User: The target is a thioesterase domain-containing protein from Actinomycetes.

Target sequence: MTDTDHNFLTTIGAPLPQADDGHATLTMDADDRHLNDAGTVHGGLLATLVDTTMGAAILSVVDDETPATSQLTVTYLRPGKPGPLTVTATVRKRGDRLTICEAEVKQDGKSLVHALATFALKEN

Starting minibinder: MSLFDLSENEVVTTDVDQYFRFDEDGNLVILHKLTINFYRRDGDTITLLKTETEFSRFEVPLD

Folding the sequences together gives this model.
């Protein structure tokens, strides 16, 4: 009964990103549960991975604040397939009301997606 | 301060302009212009207080 309380990242099998000094990385194996009906990696999964990795990058440079995504632009460049995905994210600028981040997902050395996003920081 | 601290008189807008082109080497380049405008609303009057602009250039290497 109580083991049904899973967060979204645990449900999709995404590990915690490694983050330091406004940079974050995440490596994940995509498998059958992550595919769309065409057998390629679901675009929503890729969006989730860049969003979570950018959030981790922000957490590495803030104190007692939680990032919340306000705008996410994802550009899908190539289809993903089962196997290792590598996500990298960087905090570009801490603006007045919004923090700006970029991210990329690679597979086999090729870019699958690029992301540009804005986050609002919420004090804990 | 963040969006969570906006008062009823504050308005923040975002615009993302995205462009695709090829560079001299034939690489696909994605260009973004992110514009964040900050306004104060006083009744029917809206005053622009500040604009933040960020440009991003992302190159997609050819294989």
């Amino acid at each position: 009964m109580t083991d049904t309380d899973h967060n979204f990242l645990t449900t999709i099998g995404a590990p915690l990103p490694q983050a330091d000094d406004g940079h974050a990385t995440l490596t994940m194996d995509a498998d059958d549960r992550h595919l769309n009906d065409a057998g390629t990696v679901h675009g929503g999964l890729l969006a989730t991975l860049v969003d979570t990795t950018m959030g981790a990058a922000i957490l590495s440079v803030v104190d007692d604040e939680t990032p919340a995504t306000s705008q996410l632009t994802v550009t899908y460049l190539r289809p993903g397939k089962p196997g290792p995905l590598t996500v990298t994210a960087t905090v570009r600028k801490r603006g007045d009301r919004l923090t700006i981040c970029e991210a990329e997902v690679k597979q086999d050395g090729k870019s699958l997606v690029h992301a540009l996003a804005t986050f609002a920081l919420k004090e804990n | 301060m963040s969006l969570f601290d906006l008062s009823e008189n504050e308005v923040v807008t975002t615009d993302v302009d995205q462009y695709f082109r090829f560079d001299e080497d034939g690489n696909l380049v994605i260009l973004h212009k992110l514009t964040i405008n900050f306004y104060r609303r006083d009744g029917d009057t809206i005053t622009l207080l500040k604009t933040e602009t960020e440009f991003s250039r992302f190159e997609v290497p050819l294989d």

All structures and binding changes here are computational predictions, not measurements.

What happens in the first step, with binder mutations R40E and E54Y?

Expert: R40, in strand 3, has no stable target contact, while E54, in strand 4, lies against target R92 and I100 and forms a salt bridge with that arginine. The modelled interface improves, making this design the parent. Y54 loses the salt bridge but keeps both neighbours, reaches target L116 and hydrogen-bonds to target E102. A ring with a polar tip probably suits this mixed patch, though the step does not separate the two mutations.

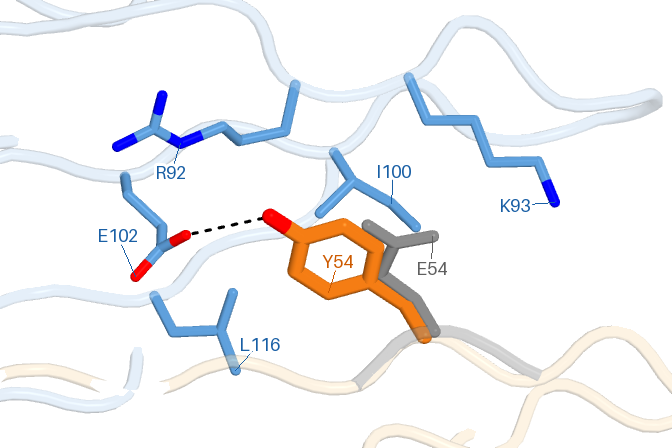
Binder mutation E54Y, with the old side chain gray, the new one orange, and target R92, K93, I100, E102 and L116 blue. In every panel, a dashed line is a polar contact in that particular model; the text goes by what most predictions agree on, which may be fewer bonds.

User: What does R41K do on that parent?

Expert: Binder R41, in strand 3, makes no lasting contact with the target. The variant is superior by the score, so K41 is carried forward. The lysine has no stable contact either. Binder S2 gains hydrogen bonds to target R97 and L121, but nothing at position 41 explains the gain.

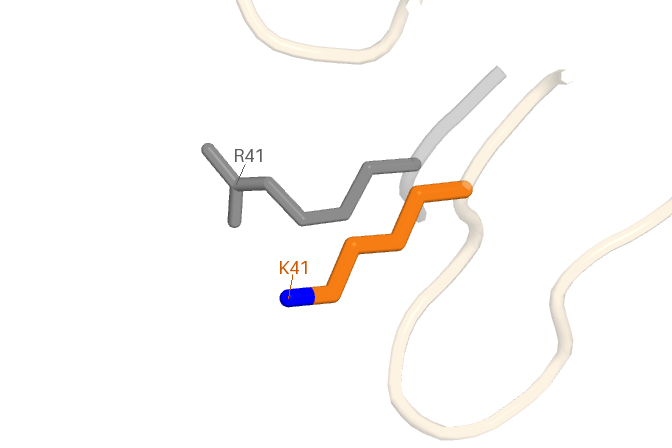
Binder mutation R41K, with no target residue near enough to draw.

User: And F58M with D63T?

Expert: Binder F58, in strand 4, rests against target E104, S111 and H114, and the terminal D63 just grazes target K110. The modelled interface deteriorates sharply, and the parent stays. M58 touches target L77 and H114 but gives up E104 and S111, while T63 has no stable partner. Losing the broad aromatic face may be the cause, although D63T could contribute.

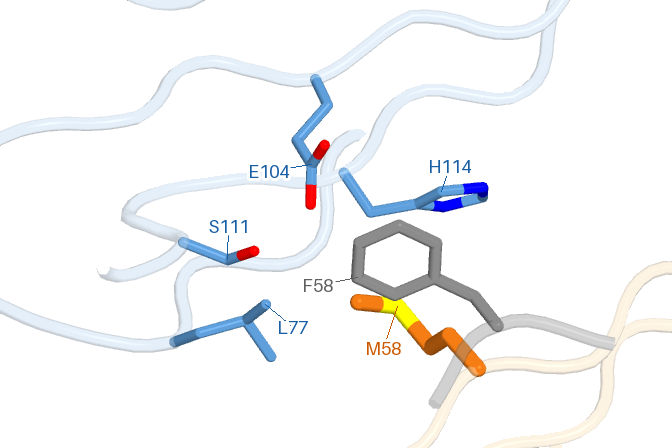
Binder mutation F58M beside target L77, E104, S111 and H114.

User: How does H32D fare?

Expert: H32, in the binder's strand 3, leans on target L116. The result is inferior by the score and is not kept. D32 only brushes target T75, H114 and L116, and binder S2 loses its hydrogen bonds. Aspartate may cover the leucine less well, but with distant contacts also shifting, the cost may not be local.

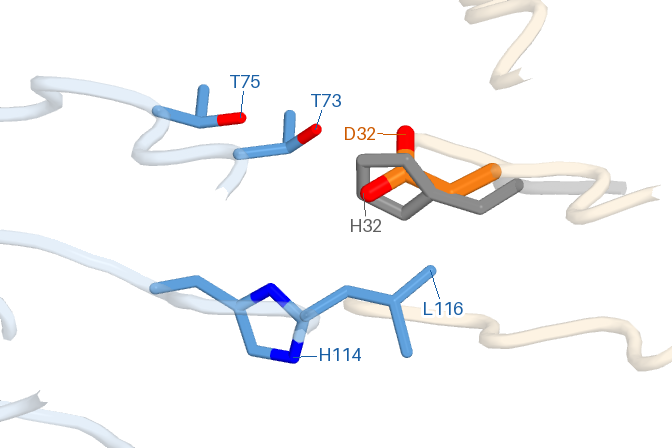
Binder mutation H32D near target T73, T75, H114 and L116.

User: What about V60A and L62A?

Expert: Binder V60, in strand 4, touches target L77, while L62, in the following loop, has no regular partner. The modelled interface deteriorates, so both mutations are dropped. A60 still meets L77, and A62 skims target R78. Alanine plausibly buries less of the target leucine than valine does, though neither mutation is tested alone.

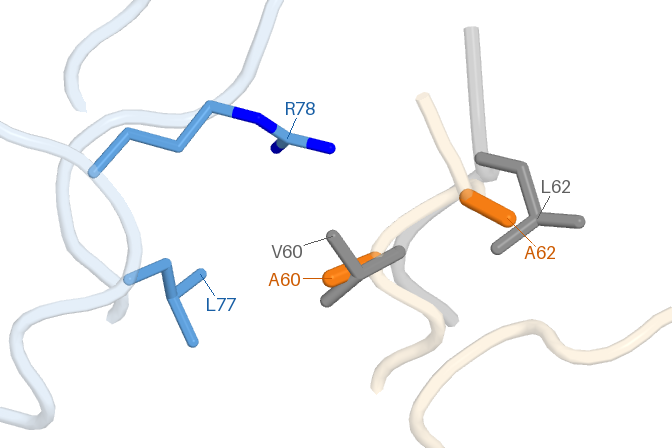
Binder mutations V60A and L62A with target L77 and R78.

User: What comes of D5I plus K50E?

Expert: Binder D5, in strand 1, makes a backbone hydrogen bond to target R97, and K50, in strand 4, forms a salt bridge with target D96. The modelled interface improves greatly, and this becomes the parent. I5 has no stable contact, while E50 pairs with R97 despite sitting against the like-charged D96. Binder S2 trades its earlier contacts for target Q71, and binder F4 and V12 gain target S70 and L98, respectively. The new salt bridge or the rearranged packing could be responsible, so neither mutation gets sole credit.

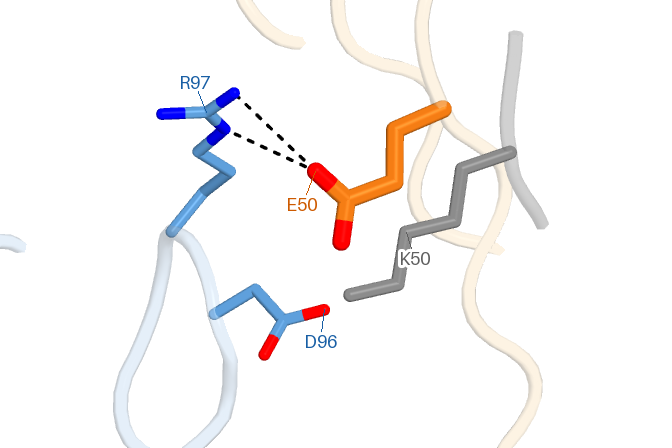
Binder mutation K50E beside target D96 and R97.

User: Does Y19E change anything?

Expert: Binder Y19 sits in strand 2 without a consistent target contact. The modelled interface is essentially unchanged, and the parent keeps Y19. Glutamate finds no partner either, which probably explains why the added charge matters little.

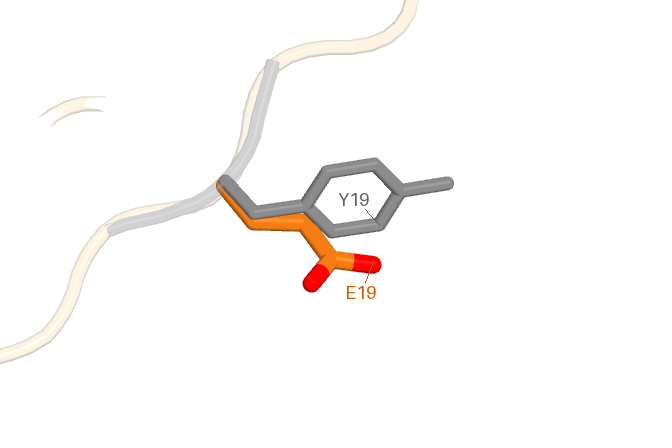
Binder mutation Y19E, with no target residue within drawing range.

User: And L49V?

Expert: L49, in the binder's strand 4, has no lasting hold on the target. By the score, the variant is about level with the parent, which stays. V49 grazes target R97, while binder L34 and E50 lose their packing against target T118 and D96, respectively. These shifts appear to have little net effect.

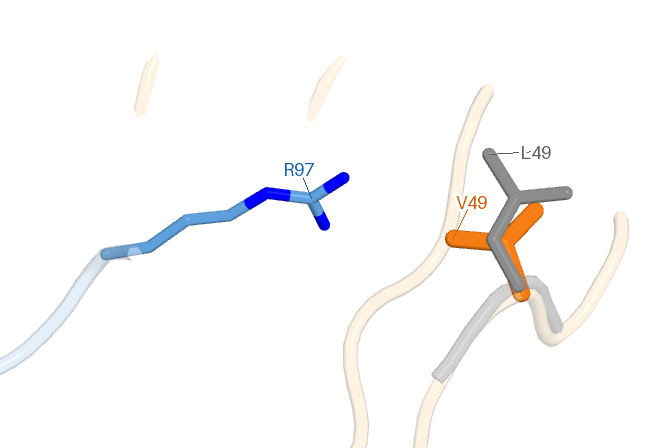
Binder mutation L49V near target R97.

User: What if L49V comes with D23S?

Expert: Binder D23, in strand 2, lacks a stable target contact, as does L49. Again the modelled interface holds about steady, and neither mutation is kept. S23 has no partner and V49 brushes target R97. Binder E40 gains a salt bridge to that arginine, suggesting that an extra charge pair need not bring a net gain.

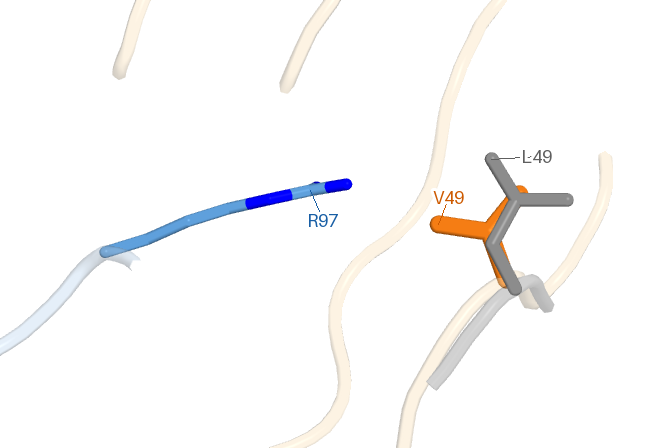
Binder mutation L49V, from the step that includes D23S, near target R97.

User: How do T14V and Y54D fare together?

Expert: Binder T14, in strand 2, touches target Q71. Y54 covers target R92, I100 and L116 and hydrogen-bonds to E102. The pair is inferior by the score and is set aside. V14 keeps the Q71 contact, whereas D54 forms a salt bridge with R92 and touches I100 but loses L116 and E102. That shorter reach makes position 54 the likelier cause.

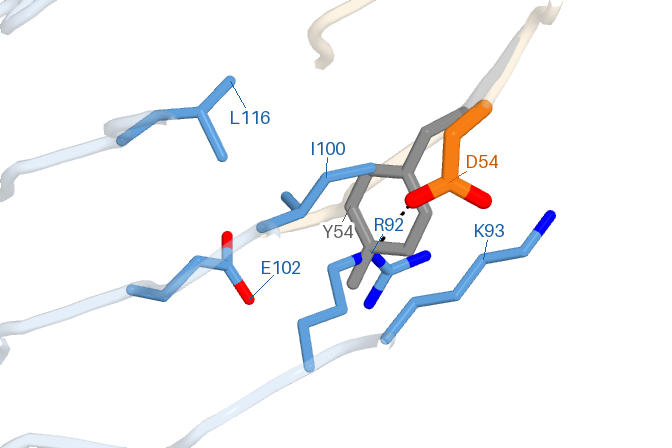
Binder mutation Y54D among target R92, K93, I100, E102 and L116.

User: What about L34W and F38W?

Expert: Both lie in the binder's strand 3, L34 against target I100 and T118, and F38 against target R97. A large deterioration of the modelled interface follows, so the parent stands. W34 leaves I100 and contacts target L116, A117 and T118. W38 stays on R97, but binder E50 loses its salt bridge there. The bulky rings may disturb a close fit, though the blame cannot be divided between them.

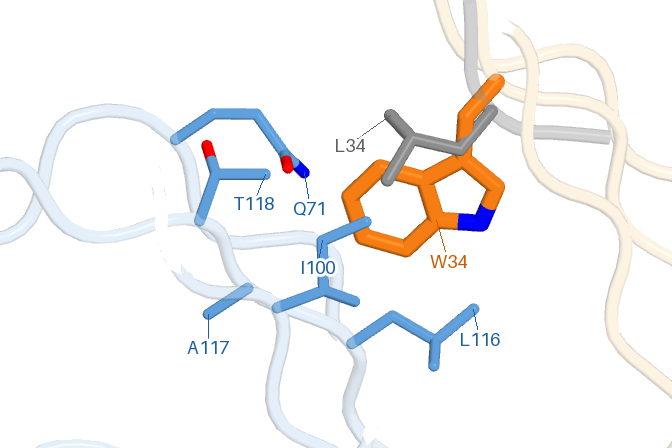
Binder mutation L34W with target Q71, I100, L116, A117 and T118.

User: What does Y54D do alone?

Expert: Binder Y54 spans target R92, I100 and L116, with a hydrogen bond to E102. The modelled interface deteriorates, and tyrosine is retained. D54 again pairs with R92 and touches I100 while losing the other two partners. With the mutation isolated, it seems that a salt bridge cannot replace the tyrosine's packing and hydrogen bond.

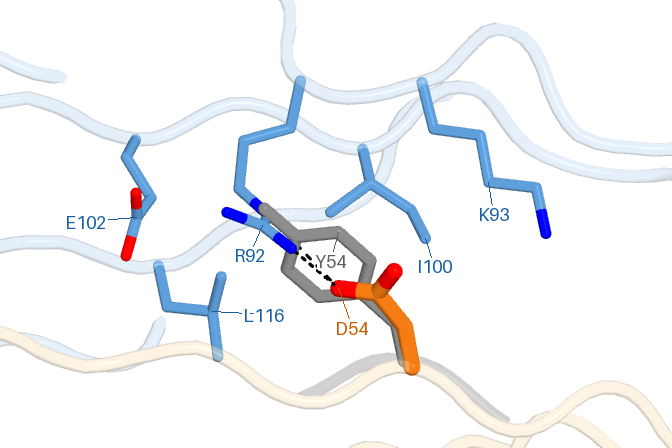
Binder mutation Y54D alone, beside target R92, K93, I100, E102 and L116.

User: And T14K with F58L?

Expert: Binder T14 meets target Q71, and F58 lies across target E104, S111 and H114. By the score, this design is inferior to the parent and is discarded. K14 touches target S70, Q71 and L98 and hydrogen-bonds to the S70 backbone, but L58 retains only H114. As with methionine, the missing ring is a plausible cause, although a second mutation again clouds the comparison.

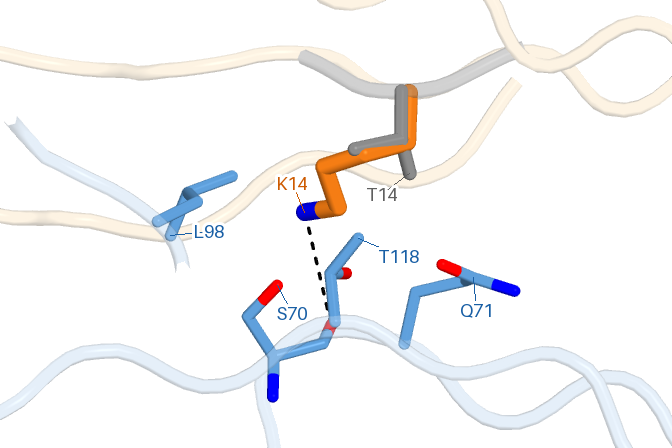
Binder mutation T14K near target S70, Q71, L98 and T118.

User: What happens with F4L and E52Y?

Expert: Binder F4, in strand 1, sits against target S70 and A120. E52, in strand 4, forms a salt bridge with target K93 and hydrogen-bonds to the backbone of target D96, close to its negative charge. The modelled interface deteriorates severely, and the parent remains. L4 hardly reaches its neighbours, and Y52 lies against target K93 and I100 without either polar bond. Binder S2, V12 and I36 also lose some packing. Either the smaller side chain at 4 or the lost bonds at 52 could account for this.

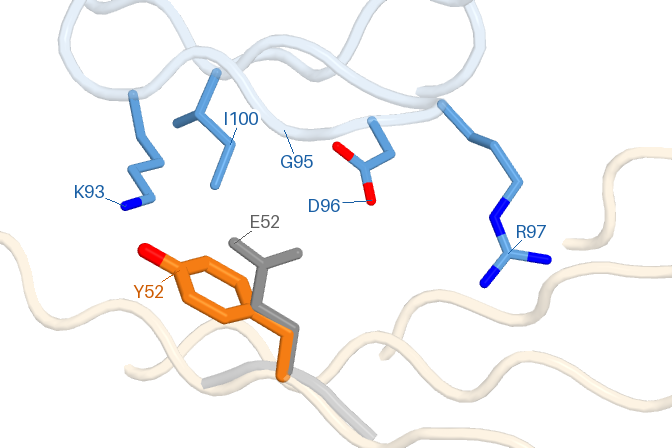
Binder mutation E52Y with target K93, G95, D96, R97 and I100.

User: How does H32D behave on the current parent?

Expert: Binder H32 still rests on target L116. This time the variant is roughly equal by the score, and H32 stays. D32 makes only glancing contact with target H114 and L116, while binder V16, S56 and F58 pick up target T73, L116 and L77, respectively. Those contacts may compensate, and the cost of this mutation seems to depend on the surrounding design.

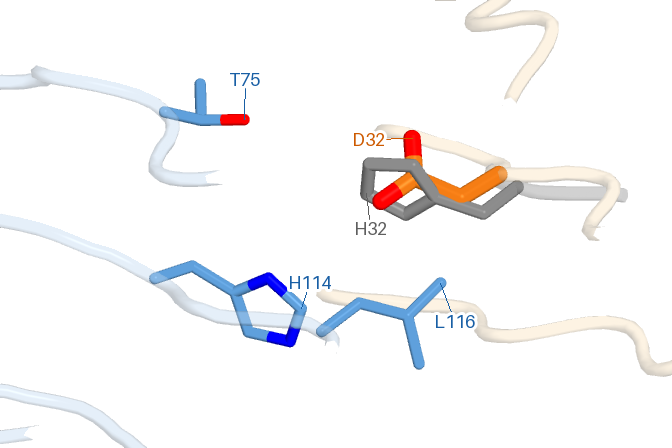
Binder mutation H32D beside target T75, H114 and L116.

User: What about I36K and F58Y?

Expert: Binder I36, in strand 3, nestles against target L98 and I100, while F58 covers target E104, S111 and H114. The modelled interface deteriorates, and neither mutation is adopted. Both new residues keep those neighbours and add hydrogen bonds, K36 to target T118 and Y58 to E104 and S111. These bonds may not repay the cost of stripping water from polar groups, especially a lysine on a hydrophobic patch, but the two effects are not separated.

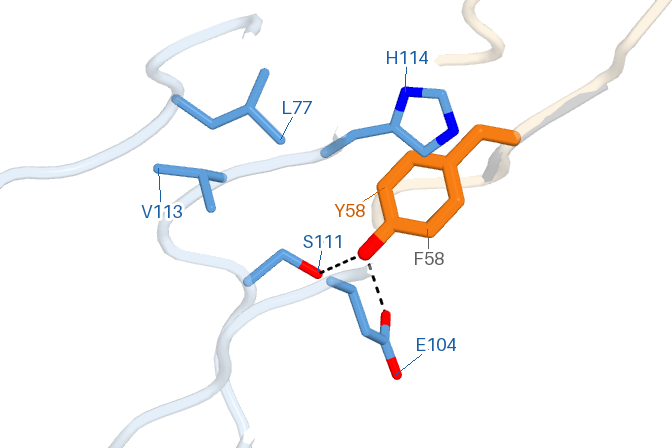
Binder mutation F58Y among target L77, E104, S111, V113 and H114.

User: Which design is best overall, and what does this target want from a binder?

Expert: The best carries R40E, E54Y, R41K, D5I and K50E. It is far superior to the start by the score, and its interface is predicted with confidence.

Final sequence: MSLFILSENEVVTTDVDQYFRFDEDGNLVILHKLTINFYEKDGDTITLLETETYFSRFEVPLD

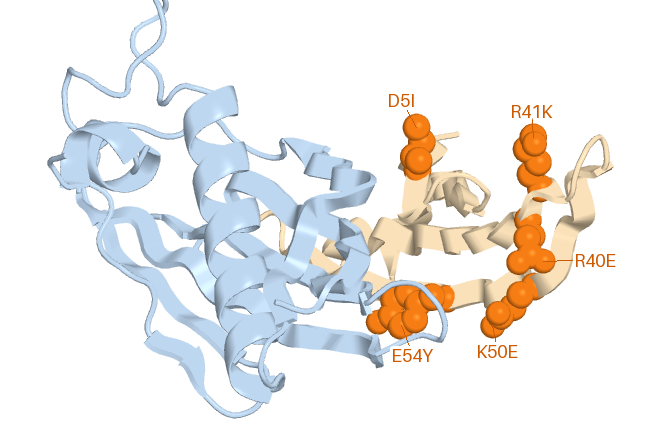
The whole final complex, with the target pale blue, the binder pale orange and the side chains that differ from the start as orange spheres.

The predictions favor binder strands that lay moderately sized hydrophobic side chains, such as V12, L34 and I36, over target L98, I100 and T118. The best-isolated preference is at binder position 54, where tyrosine reaches target R92, I100, L116 and E102 and outperforms aspartate.

Paired mutations give more tentative support to phenylalanine at binder position 4, against target S70 and A120, and at 58, against target E104, S111 and H114, and to valine at 60, against target L77. They also favor binder glutamates at 50 and 52, paired with target R97 and K93. Histidine at binder position 32 matters in one parent but little in the other, and changes at 19, 23 and 49 make little difference.

The predictions argue against shrinking the contacting aromatics, placing tryptophans at both 34 and 38, or combining lysine at 36 with tyrosine at 58. On this surface, an added hydrogen bond or salt bridge does not by itself promise stronger predicted binding, particularly when packing is lost to gain it.